# Nanobody substitutions against a putative Se/S carrier protein-like domain

The target is a putative Se/S carrier protein-like domain-containing protein from Bacillota, and the site poses a problem of mixed chemistry. Its helices and adjoining loops present alanines, leucines and a valine among lysine, arginine, glutamate, histidine and tyrosine. A binder has to cover nonpolar surface while leaving the nearby charged and polar groups with either a partner or access to water. All structures and binding effects described here are inferred by computation, not observed in experiments.

Target sequence: MRPKKLQCVVTFQTTTEAMTFEKVAKAAGLSGRIIPLPRAIAAGCGLAWKEDPKYRVLLERLINEHNLVYNKIYELVI

Starting nanobody (VHH) sequence: EVQLVESGGGLVKPGGSLRLSCAASGFTLSGALTAWFRQAPGKEREFVSAIFIDGTIVYADSVKGRFTISRDNAKNSLYLQMNSLRAEDTAVYYCARLGGSPGRPLGGDPDYWGQGTLVTVSS

In silico complex, binder last:
Amino acid sequence: MRPKKLQCVVTFQTTTEAMTFEKVAKAAGLSGRIIPLPRAIAAGCGLAWKEDPKYRVLLERLINEHNLVYNKIYELVI
Amino acid sequence: EVQLVESGGGLVKPGGSLRLSCAASGFTLSGALTAWFRQAPGKEREFVSAIFIDGTIVYADSVKGRFTISRDNAKNSLYLQMNSLRAEDTAVYYCARLGGSPGRPLGGDPDYWGQGTLVTVSS
């Protein structure tokens, strides 16, 4: 198993939101990925976007510039 | 091999201007997420500005309206025009190629950083 680290986790209400987010983030050059929703988080769709916390500000700017729809952003050890 | 070399730092009075340059080799700037970060003494490195692969340009709130990021594809160089400089802009400025690129395996590409160029804004 890989060592757990603090991660930036973006959650979604729908699978369509998650897939759109993934498409835009990958095209923009971010190296995060879709993961199963961590058990520590209740509600929303069963997918989340995982990103290294050092990229959180870049991720937030990308969200604003592309008007990406998401539920919440968490910082979790996973 | 990827290299990034910053230049253009120096001492400037508040209200002044500087233009930072970053010469890139080993990759094409327009095909990568590239950015400027800065680190003041005793602080964590913080985001300044970036050009995403899709061409989107973003700025930190603290520099928006004063700094302009740009690139010259012919010279494979990234620039940061810094106007209306303030004492709080004093930092070492780093050029970076961040994260994965389209067409490369995700999660496999490291970040690349230059050695930095010092900007001192002093009254």
């Amino acid at each position: 198993m890989r060592p757990k680290k603090l991660q930036c986790v973006v959650t979604f209400q729908t699978t369509t939101e998650a897939m759109t987010f993934e498409k835009v983030a990958k095209a923009a050059g971010l190296s995060g990925r879709i993961i199963p929703l961590p058990r520590a988080i209740a509600a929303g769709c069963g997918l989340a976007w995982k990103e290294d916390p050092k990229y959180r500000v870049l991720l937030e700017r990308l969200i604003n510039e592309h008007n990406l729809v998401y539920n919440k952003i968490y910082e979790l050890v996973i | 091999e990827v290299q990034l070399v910053e230049s253009g730092g120096g001492l400037v009075k508040p209200g002044g201007s500087l233009r930072l340059s970053c010469a890139a080799s080993g990759f094409t700037l327009s095909g990568a997420l590239t950015a400027w970060f800065r680190q003041a003494p005793g602080k964590e490195r913080e985001f300044v500005s970036a050009i995403f692969i899709d061409g989107t340009i973003v700025y930190a709130d603290s520099v928006k309206g004063r700094f302009t990021i740009s690139r010259d594809n012919a010279k494979n160089s990234l620039y940061l025009q810094m106007n209306s400089l303030r004492a709080e802009d004093t930092a070492v400025y780093y050029c970076a190629r961040l994260g994965g690129s389209p067409g490369r395996p995700l999660g496999g590409d490291p970040d690349y950083w230059g050695q930095g160029t010092l900007v001192t804004v002093s009254s």

Numbering is sequential along each chain and follows no antibody scheme. In the starting model, the binder's CDR2 lies against target Ala28 to Leu30 and the helix bearing Leu58, Arg61, Leu62, Glu65 and His66, while CDR3 reaches target Lys54 and Tyr55. From the binder's framework, Phe47 rests on target Val57 and Leu58, and Asp61 forms a salt bridge with target Arg61.

Each candidate makes one substitution in the template, meaning the best binder so far, and is compared with that template.

## Gly100 to Glu

Gly100, in the binder's CDR3, only grazes target Gly29. With Glu in its place, computed binding is essentially unchanged, and the template stays. The new side chain lies against target Ser31, while binder Leu106 loses its contact with target Lys26. The gain and the loss may offset each other.

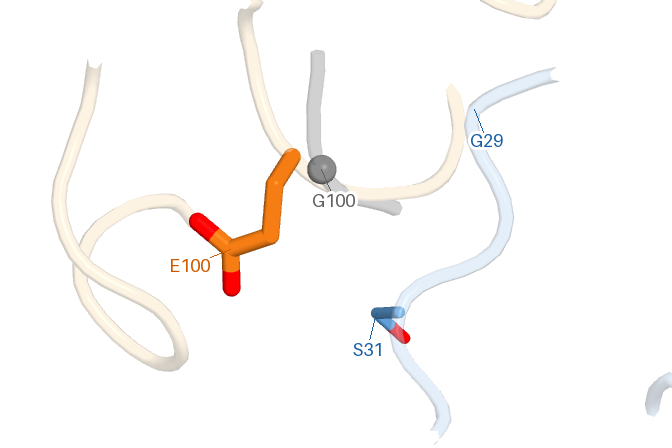
Gly100 to Glu, with the old residue in gray, the new side chain in orange and target Gly29 and Ser31 in blue. Only one of the repeated predictions is pictured each time, with dashes for its possible hydrogen bonds; the text follows the consensus of the predictions, so the two can differ.

## Asp111 to Glu

Asp111 of CDR3 forms a salt bridge with target Lys54 and a hydrogen bond with target Tyr55. The Glu candidate scores level with the template and is not carried forward. Glu preserves both interactions and adds packing against Tyr55, but also brings its charge near target Asp52. The position appears to accept an acid of either length.

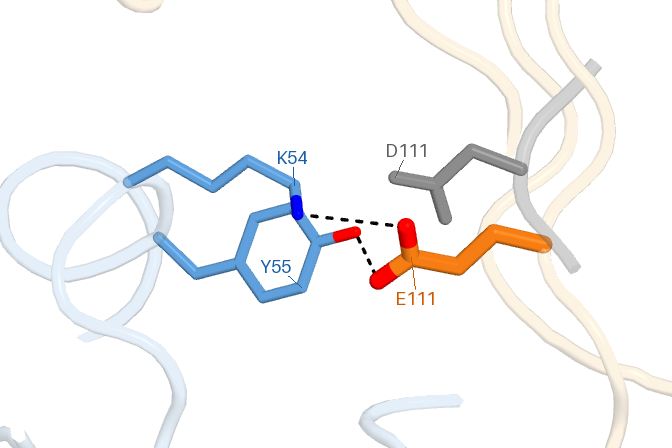
Asp111 to Glu, shown with target Lys54 and Tyr55.

## Val58 to Ile

Binder Val58, in CDR2, rests against target Arg61, and Ile extends it by one carbon. Computed binding goes down sharply, and the model no longer places the nanobody reliably. Since both residues are branched and nonpolar, the likely problem is too little room against the target helix.

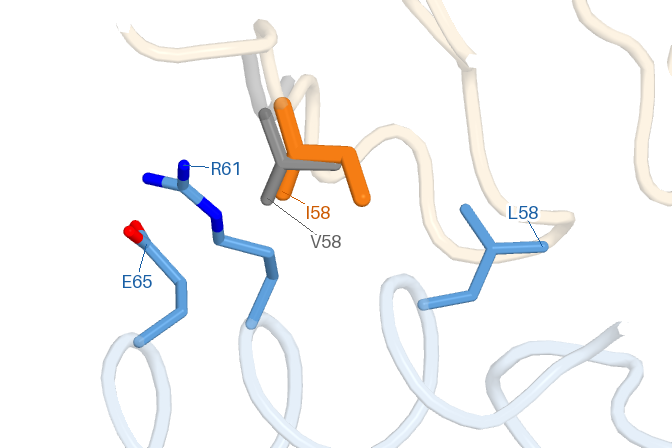
Val58 to Ile beside target Leu58, Arg61 and Glu65.

## Thr56 to Gln

Gln replaces CDR2 Thr56, which leans on target Glu65 and hydrogen bonds to target His66. This candidate underperforms the template in silico. Its position on the target is too uncertain for contacts to be assigned. Gln can also form hydrogen bonds, but its amide sits farther from the backbone and may overshoot a partner that the threonine hydroxyl reaches easily.

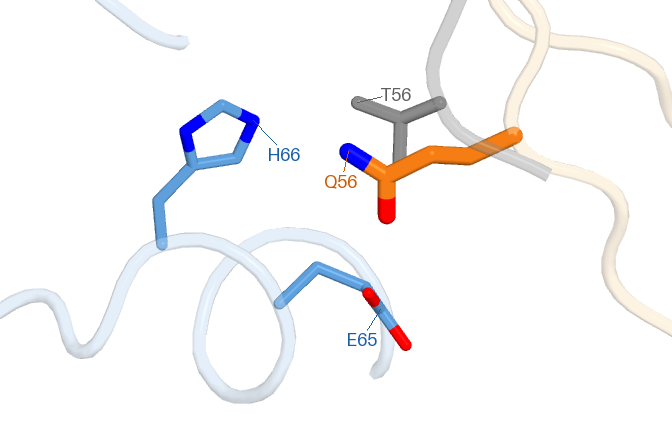
Thr56 to Gln, with target Glu65 and His66.

## Phe52 to Ser

Phe52 of CDR2 sets its ring into the nonpolar patch formed by target Ala28, Leu30, Leu58 and Leu62. With Ser there, the candidate scores far below the template, and no dependable binding arrangement emerges. A small polar side chain probably leaves these leucines uncovered, giving up the benefit of burying them away from water.

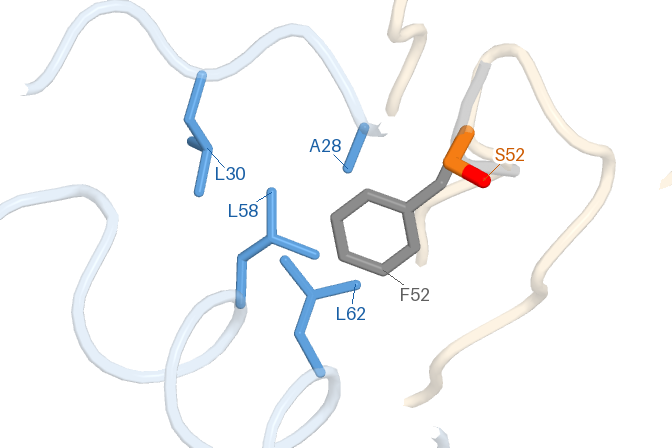
Phe52 to Ser among target Ala28, Leu30, Leu58 and Leu62.

## Gly100 to Asn

Asn puts a neutral amide in place of CDR3 Gly100, which has only marginal contact with target Gly29. The candidate performs on a par with the template in silico, so Gly stays. Like Glu, Asn meets target Ser31 while binder Leu106 parts from target Lys26. The similar results for an acid and an amide suggest that negative charge matters little here.

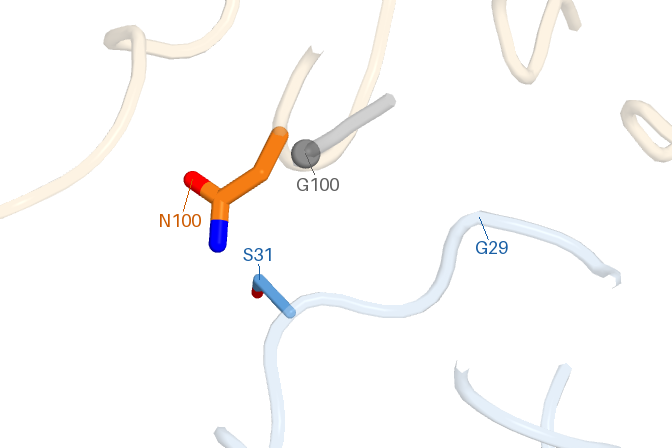
Gly100 to Asn near target Gly29 and Ser31.

## Asp111 to Lys

This substitution reverses the charge of binder Asp111, the partner of target Lys54 and Tyr55. Computed binding goes down, and the modelled complex is too uncertain to describe. Lys presumably turns an attraction to Lys54 into a repulsion. Together with the tolerance of Glu, this suggests that charge matters more than exact length at this position.

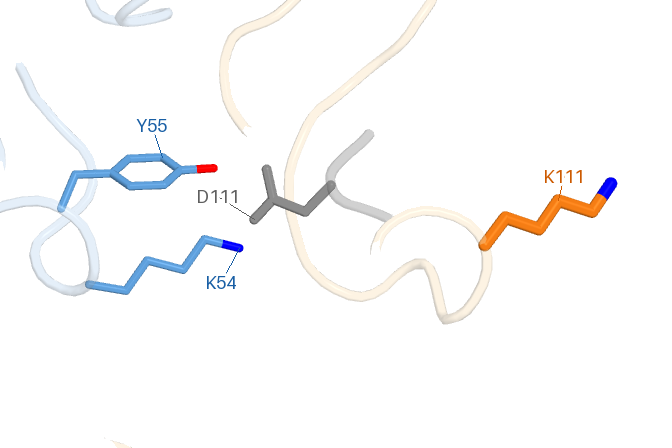
Asp111 to Lys, with the variant laid onto the template's pose beside target Lys54 and Tyr55.

## Leu98 to Trp

In CDR3, Leu98 lies against target Tyr55, and Trp replaces it with a broad aromatic surface. The candidate underperforms by a wide margin in silico and has no reliable placement. Aromatic rings can pack well together, but the rigid indole may not fit the space that leucine occupies beside this tyrosine.

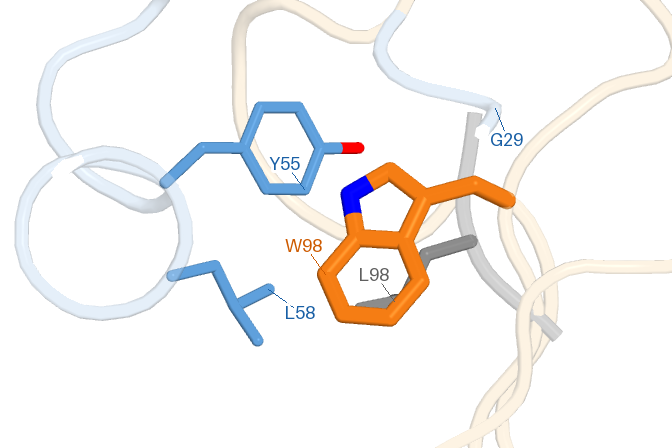
Leu98 to Trp, laid onto the template's pose with target Gly29, Tyr55 and Leu58.

## Ala50 to Tyr

Binder Ala50, at the start of CDR2, just brushes target Leu58. The Tyr candidate scores far below the template, and its contacts cannot be read with confidence. Crowding is a plausible cause. A small residue with little target contact does not necessarily border a cavity large enough for a ring.

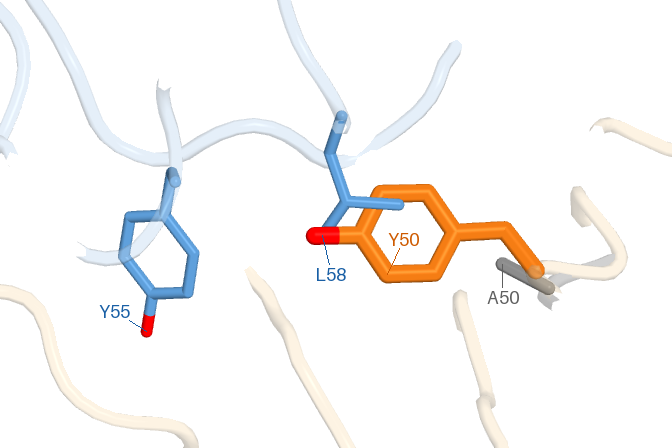
Ala50 to Tyr, laid onto the template's pose with target Tyr55 and Leu58.

## Phe52 to Gly

Gly removes the whole side chain with which binder Phe52 covers target Ala28, Leu30, Leu58 and Leu62. Computed binding drops steeply, leaving no trustworthy model of the complex. Added backbone flexibility may contribute, but the similar result with Ser points to lost nonpolar packing as the shared cause.

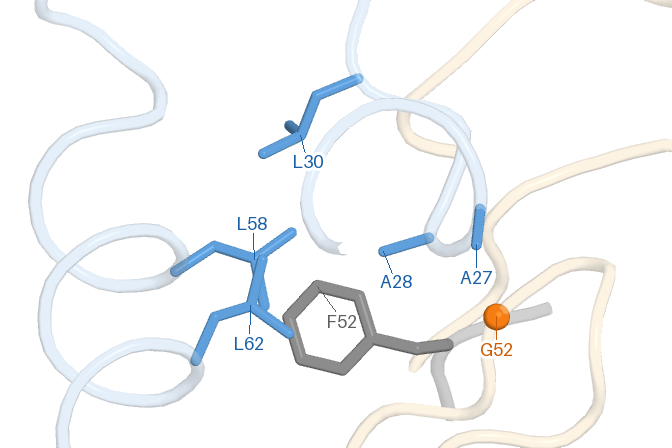
Phe52 to Gly, with target Ala27, Ala28, Leu30, Leu58 and Leu62.

## Phe52 to Leu

Leu offers a smaller, still hydrophobic side chain where binder Phe52 meets the target's alanine and leucine patch. It scores below the template, though the deficit is milder than with Ser or Gly. The binding arrangement is again uncertain. The series suggests that hydrophobicity recovers part of the interaction, while the size and flat shape of Phe supply the rest.

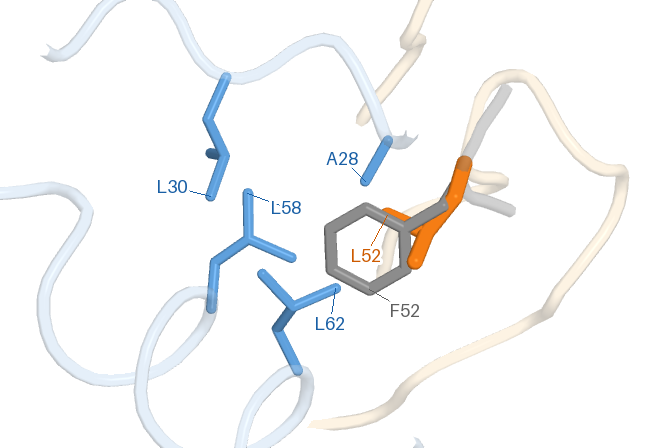
Phe52 to Leu, shown with target Ala28, Leu30, Leu58 and Leu62.

## Gly100 to Ala

Ala adds a methyl group to CDR3 Gly100, which skims target Gly29. Computed binding goes up, and this candidate becomes the template, so Ala100 is carried forward.

Ala100 makes only faint contact with target Ser31. Elsewhere, binder Asp54 gains packing against target Ala28, and binder Leu106 loses target Lys26, as it does with Glu and Asn. These shifts do not clearly explain the gain. One possibility is that any of the three side chains restrains the flexible loop, while only Ala avoids the cost of accommodating a larger polar group.

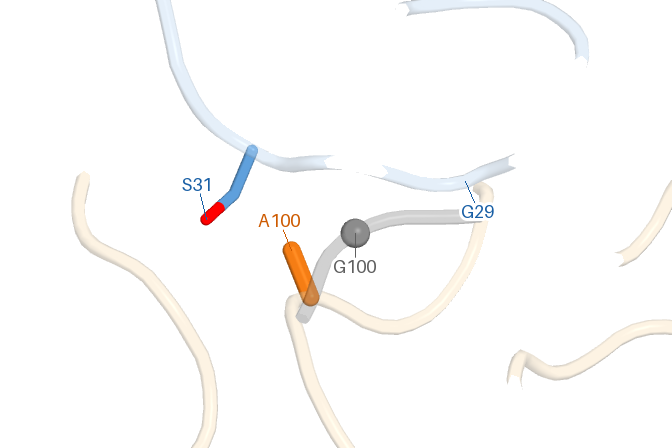
Gly100 to Ala beside target Gly29 and Ser31.

## Val58 to Tyr

Tyr introduces a phenol ring where CDR2 Val58 contacts target Arg61. The candidate scores far below the new template and has no well-defined position on the target. Tyrosine often stacks with arginine, but the large losses with both Ile and Tyr suggest that this spot has little room for anything beyond valine.

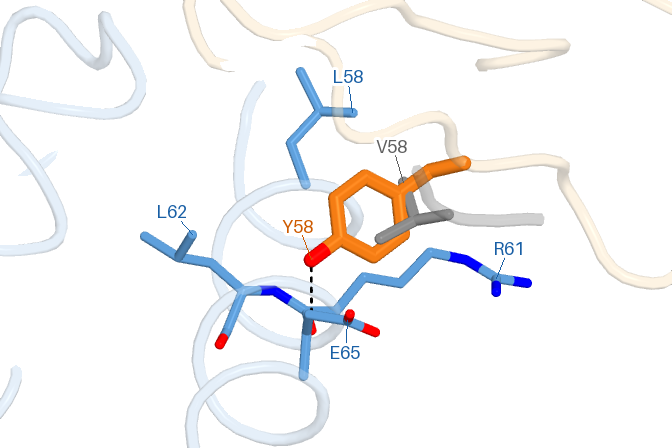
Val58 to Tyr, with target Leu58, Arg61, Leu62 and Glu65.

## Asp54 to Ile

In the template, CDR2 Asp54 touches target Ala28 and hydrogen bonds to target His66. With Ile at this position, computed binding goes down.

Ile packs against target Ala27, Ala28 and His66, and binder Leu33 gains contact with target Gly29 and Leu30. However, the hydrogen bond is gone, and binder Lys64 now lies near the like charge of target Arg61. The added nonpolar contact apparently does not make up for these polar costs.

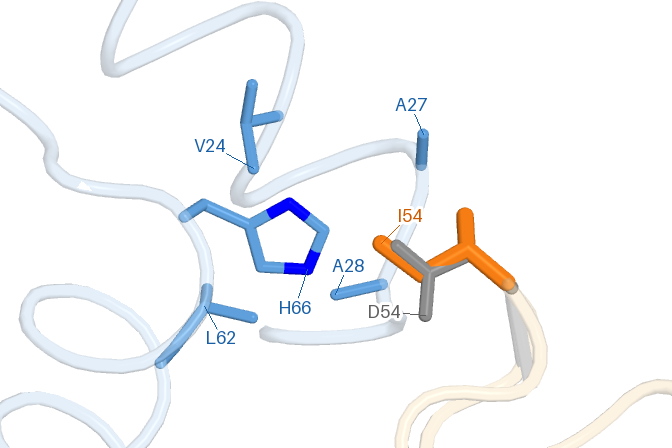
Asp54 to Ile among target Val24, Ala27, Ala28, Leu62 and His66.

## Leu33 to Phe

Phe enlarges CDR1 Leu33, which in the current template sits only loosely against target Ala28, Gly29, Leu30 and Leu58. The substitution underperforms in silico. The ring does settle against target Leu30 and Leu58, so the contacts alone do not explain the decline. It may compete for space with binder Phe52, which uses the same leucines.

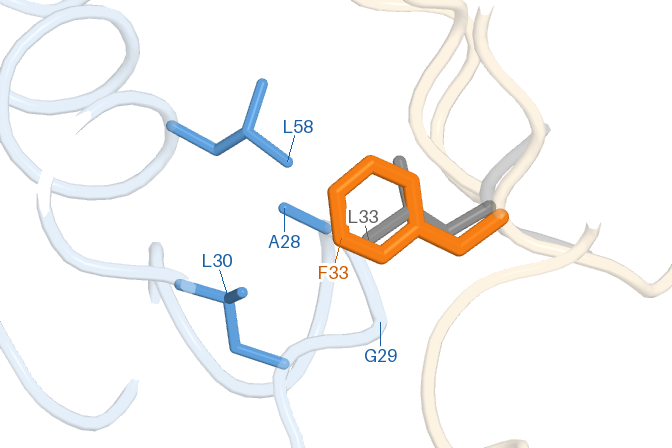
Leu33 to Phe near target Ala28, Gly29, Leu30 and Leu58.

## Ile57 to Thr

Ile57 of CDR2 has only a glancing contact with target Glu65, and Thr makes it smaller and more polar. Computed binding falls a long way, and the nanobody's placement becomes unreliable. So slight a contact hardly accounts for this. Ile57 may instead support the shape of CDR2, holding its neighbours Thr56 and Val58 toward the target.

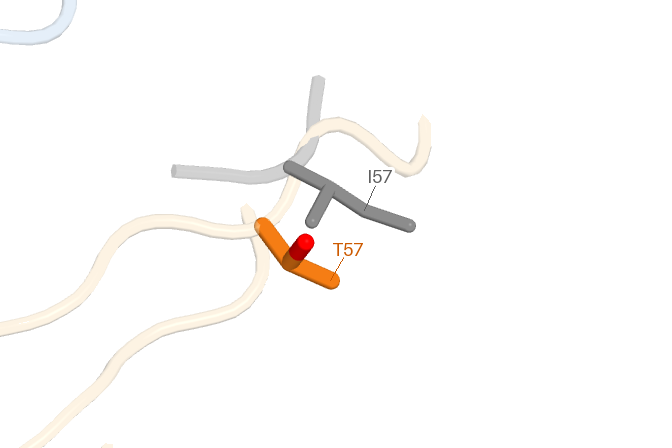
Ile57 to Thr, with no target residue close enough to be drawn.

## Asp111 to Glu, revisited

Glu again replaces binder Asp111, the partner of target Lys54 and Tyr55, this time with Ala100 present. The candidate scores about the same as the template, and Asp is retained. The salt bridge and hydrogen bond persist, Glu adds packing against Tyr55, and binder Leu33 gains contact with target Gly29. The two acids appear interchangeable in both backgrounds.

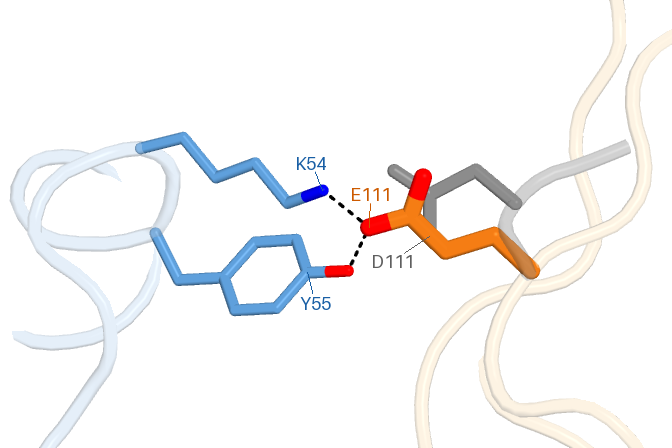
Asp111 to Glu beside target Lys54 and Tyr55.

## Arg104 to Asp

Asp reverses the charge of Arg104, a CDR3 residue with no persistent target contact. This candidate outperforms the template in silico by a large margin and replaces it.

Asp104 has no steady contact with the target either, but binder Ala100 now packs against target Ser31, and binder Asp111 against target Tyr55. The effect therefore seems indirect. Asp may favor a better-fitting CDR3 conformation, or a more negative binder may suit a site bearing Lys54 and Arg61. The contacts do not distinguish these explanations.

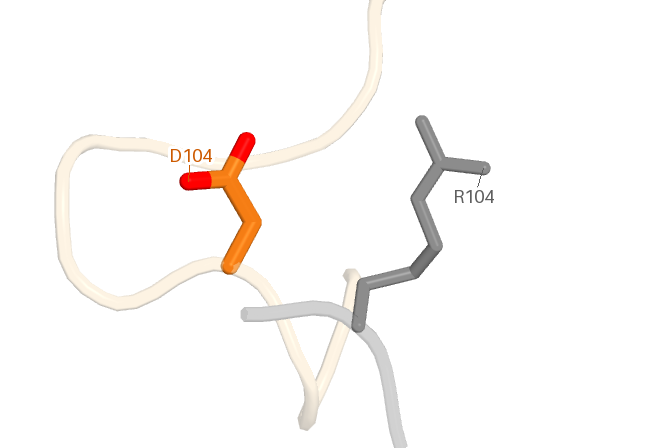
Arg104 to Asp, with the old binder laid onto the new pose and no target residue near enough to be drawn.

## The design with Ala100 and Asp104

The best design overall combines Gly100 to Ala with Arg104 to Asp. It scores far above the starting nanobody, and its interface is predicted with confidence.

Final sequence: EVQLVESGGGLVKPGGSLRLSCAASGFTLSGALTAWFRQAPGKEREFVSAIFIDGTIVYADSVKGRFTISRDNAKNSLYLQMNSLRAEDTAVYYCARLGASPGDPLGGDPDYWGQGTLVTVSS

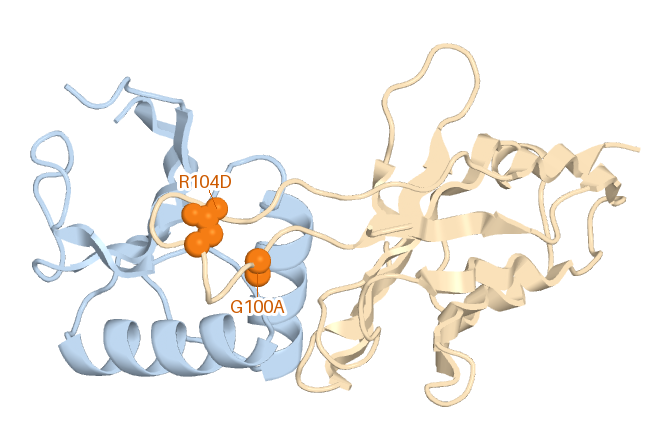
The whole final complex, with the target in pale blue, the binder in pale orange and the substituted side chains, Ala100 and Asp104, as orange spheres.

## What this target wants from a binder

The predictions favor a CDR2 with a closely fitted nonpolar centre and short polar side chains at its edge. Binder Phe52 covers target Ala28, Leu30, Leu58 and Leu62, Asp54 and Thr56 hydrogen bond to target His66, and compact Val58 fits against target Arg61. Binder Ile57 is preferred to Thr despite its minimal contact. The final model also has binder Phe47 on target Val57 and Leu58, and backbone hydrogen bonds from binder Ile53, Tyr59 and Gly99 to target Ala28, Arg61 and Tyr55 respectively, although no substitution tests these positions.

In CDR3, the predictions favor Leu98 against target Tyr55 and an acid, either Asp or Glu, at position 111 for target Lys54. Ala is the best residue tried at binder position 100, and Asp is strongly preferred to Arg at position 104, which shows that residues with little or no direct contact can still raise computed binding.

The predictions argue against adding bulk at binder positions 33, 50, 58 and 98, shrinking Phe52, replacing the short partners of target His66 with longer or nonpolar residues, and placing a positive charge opposite target Lys54.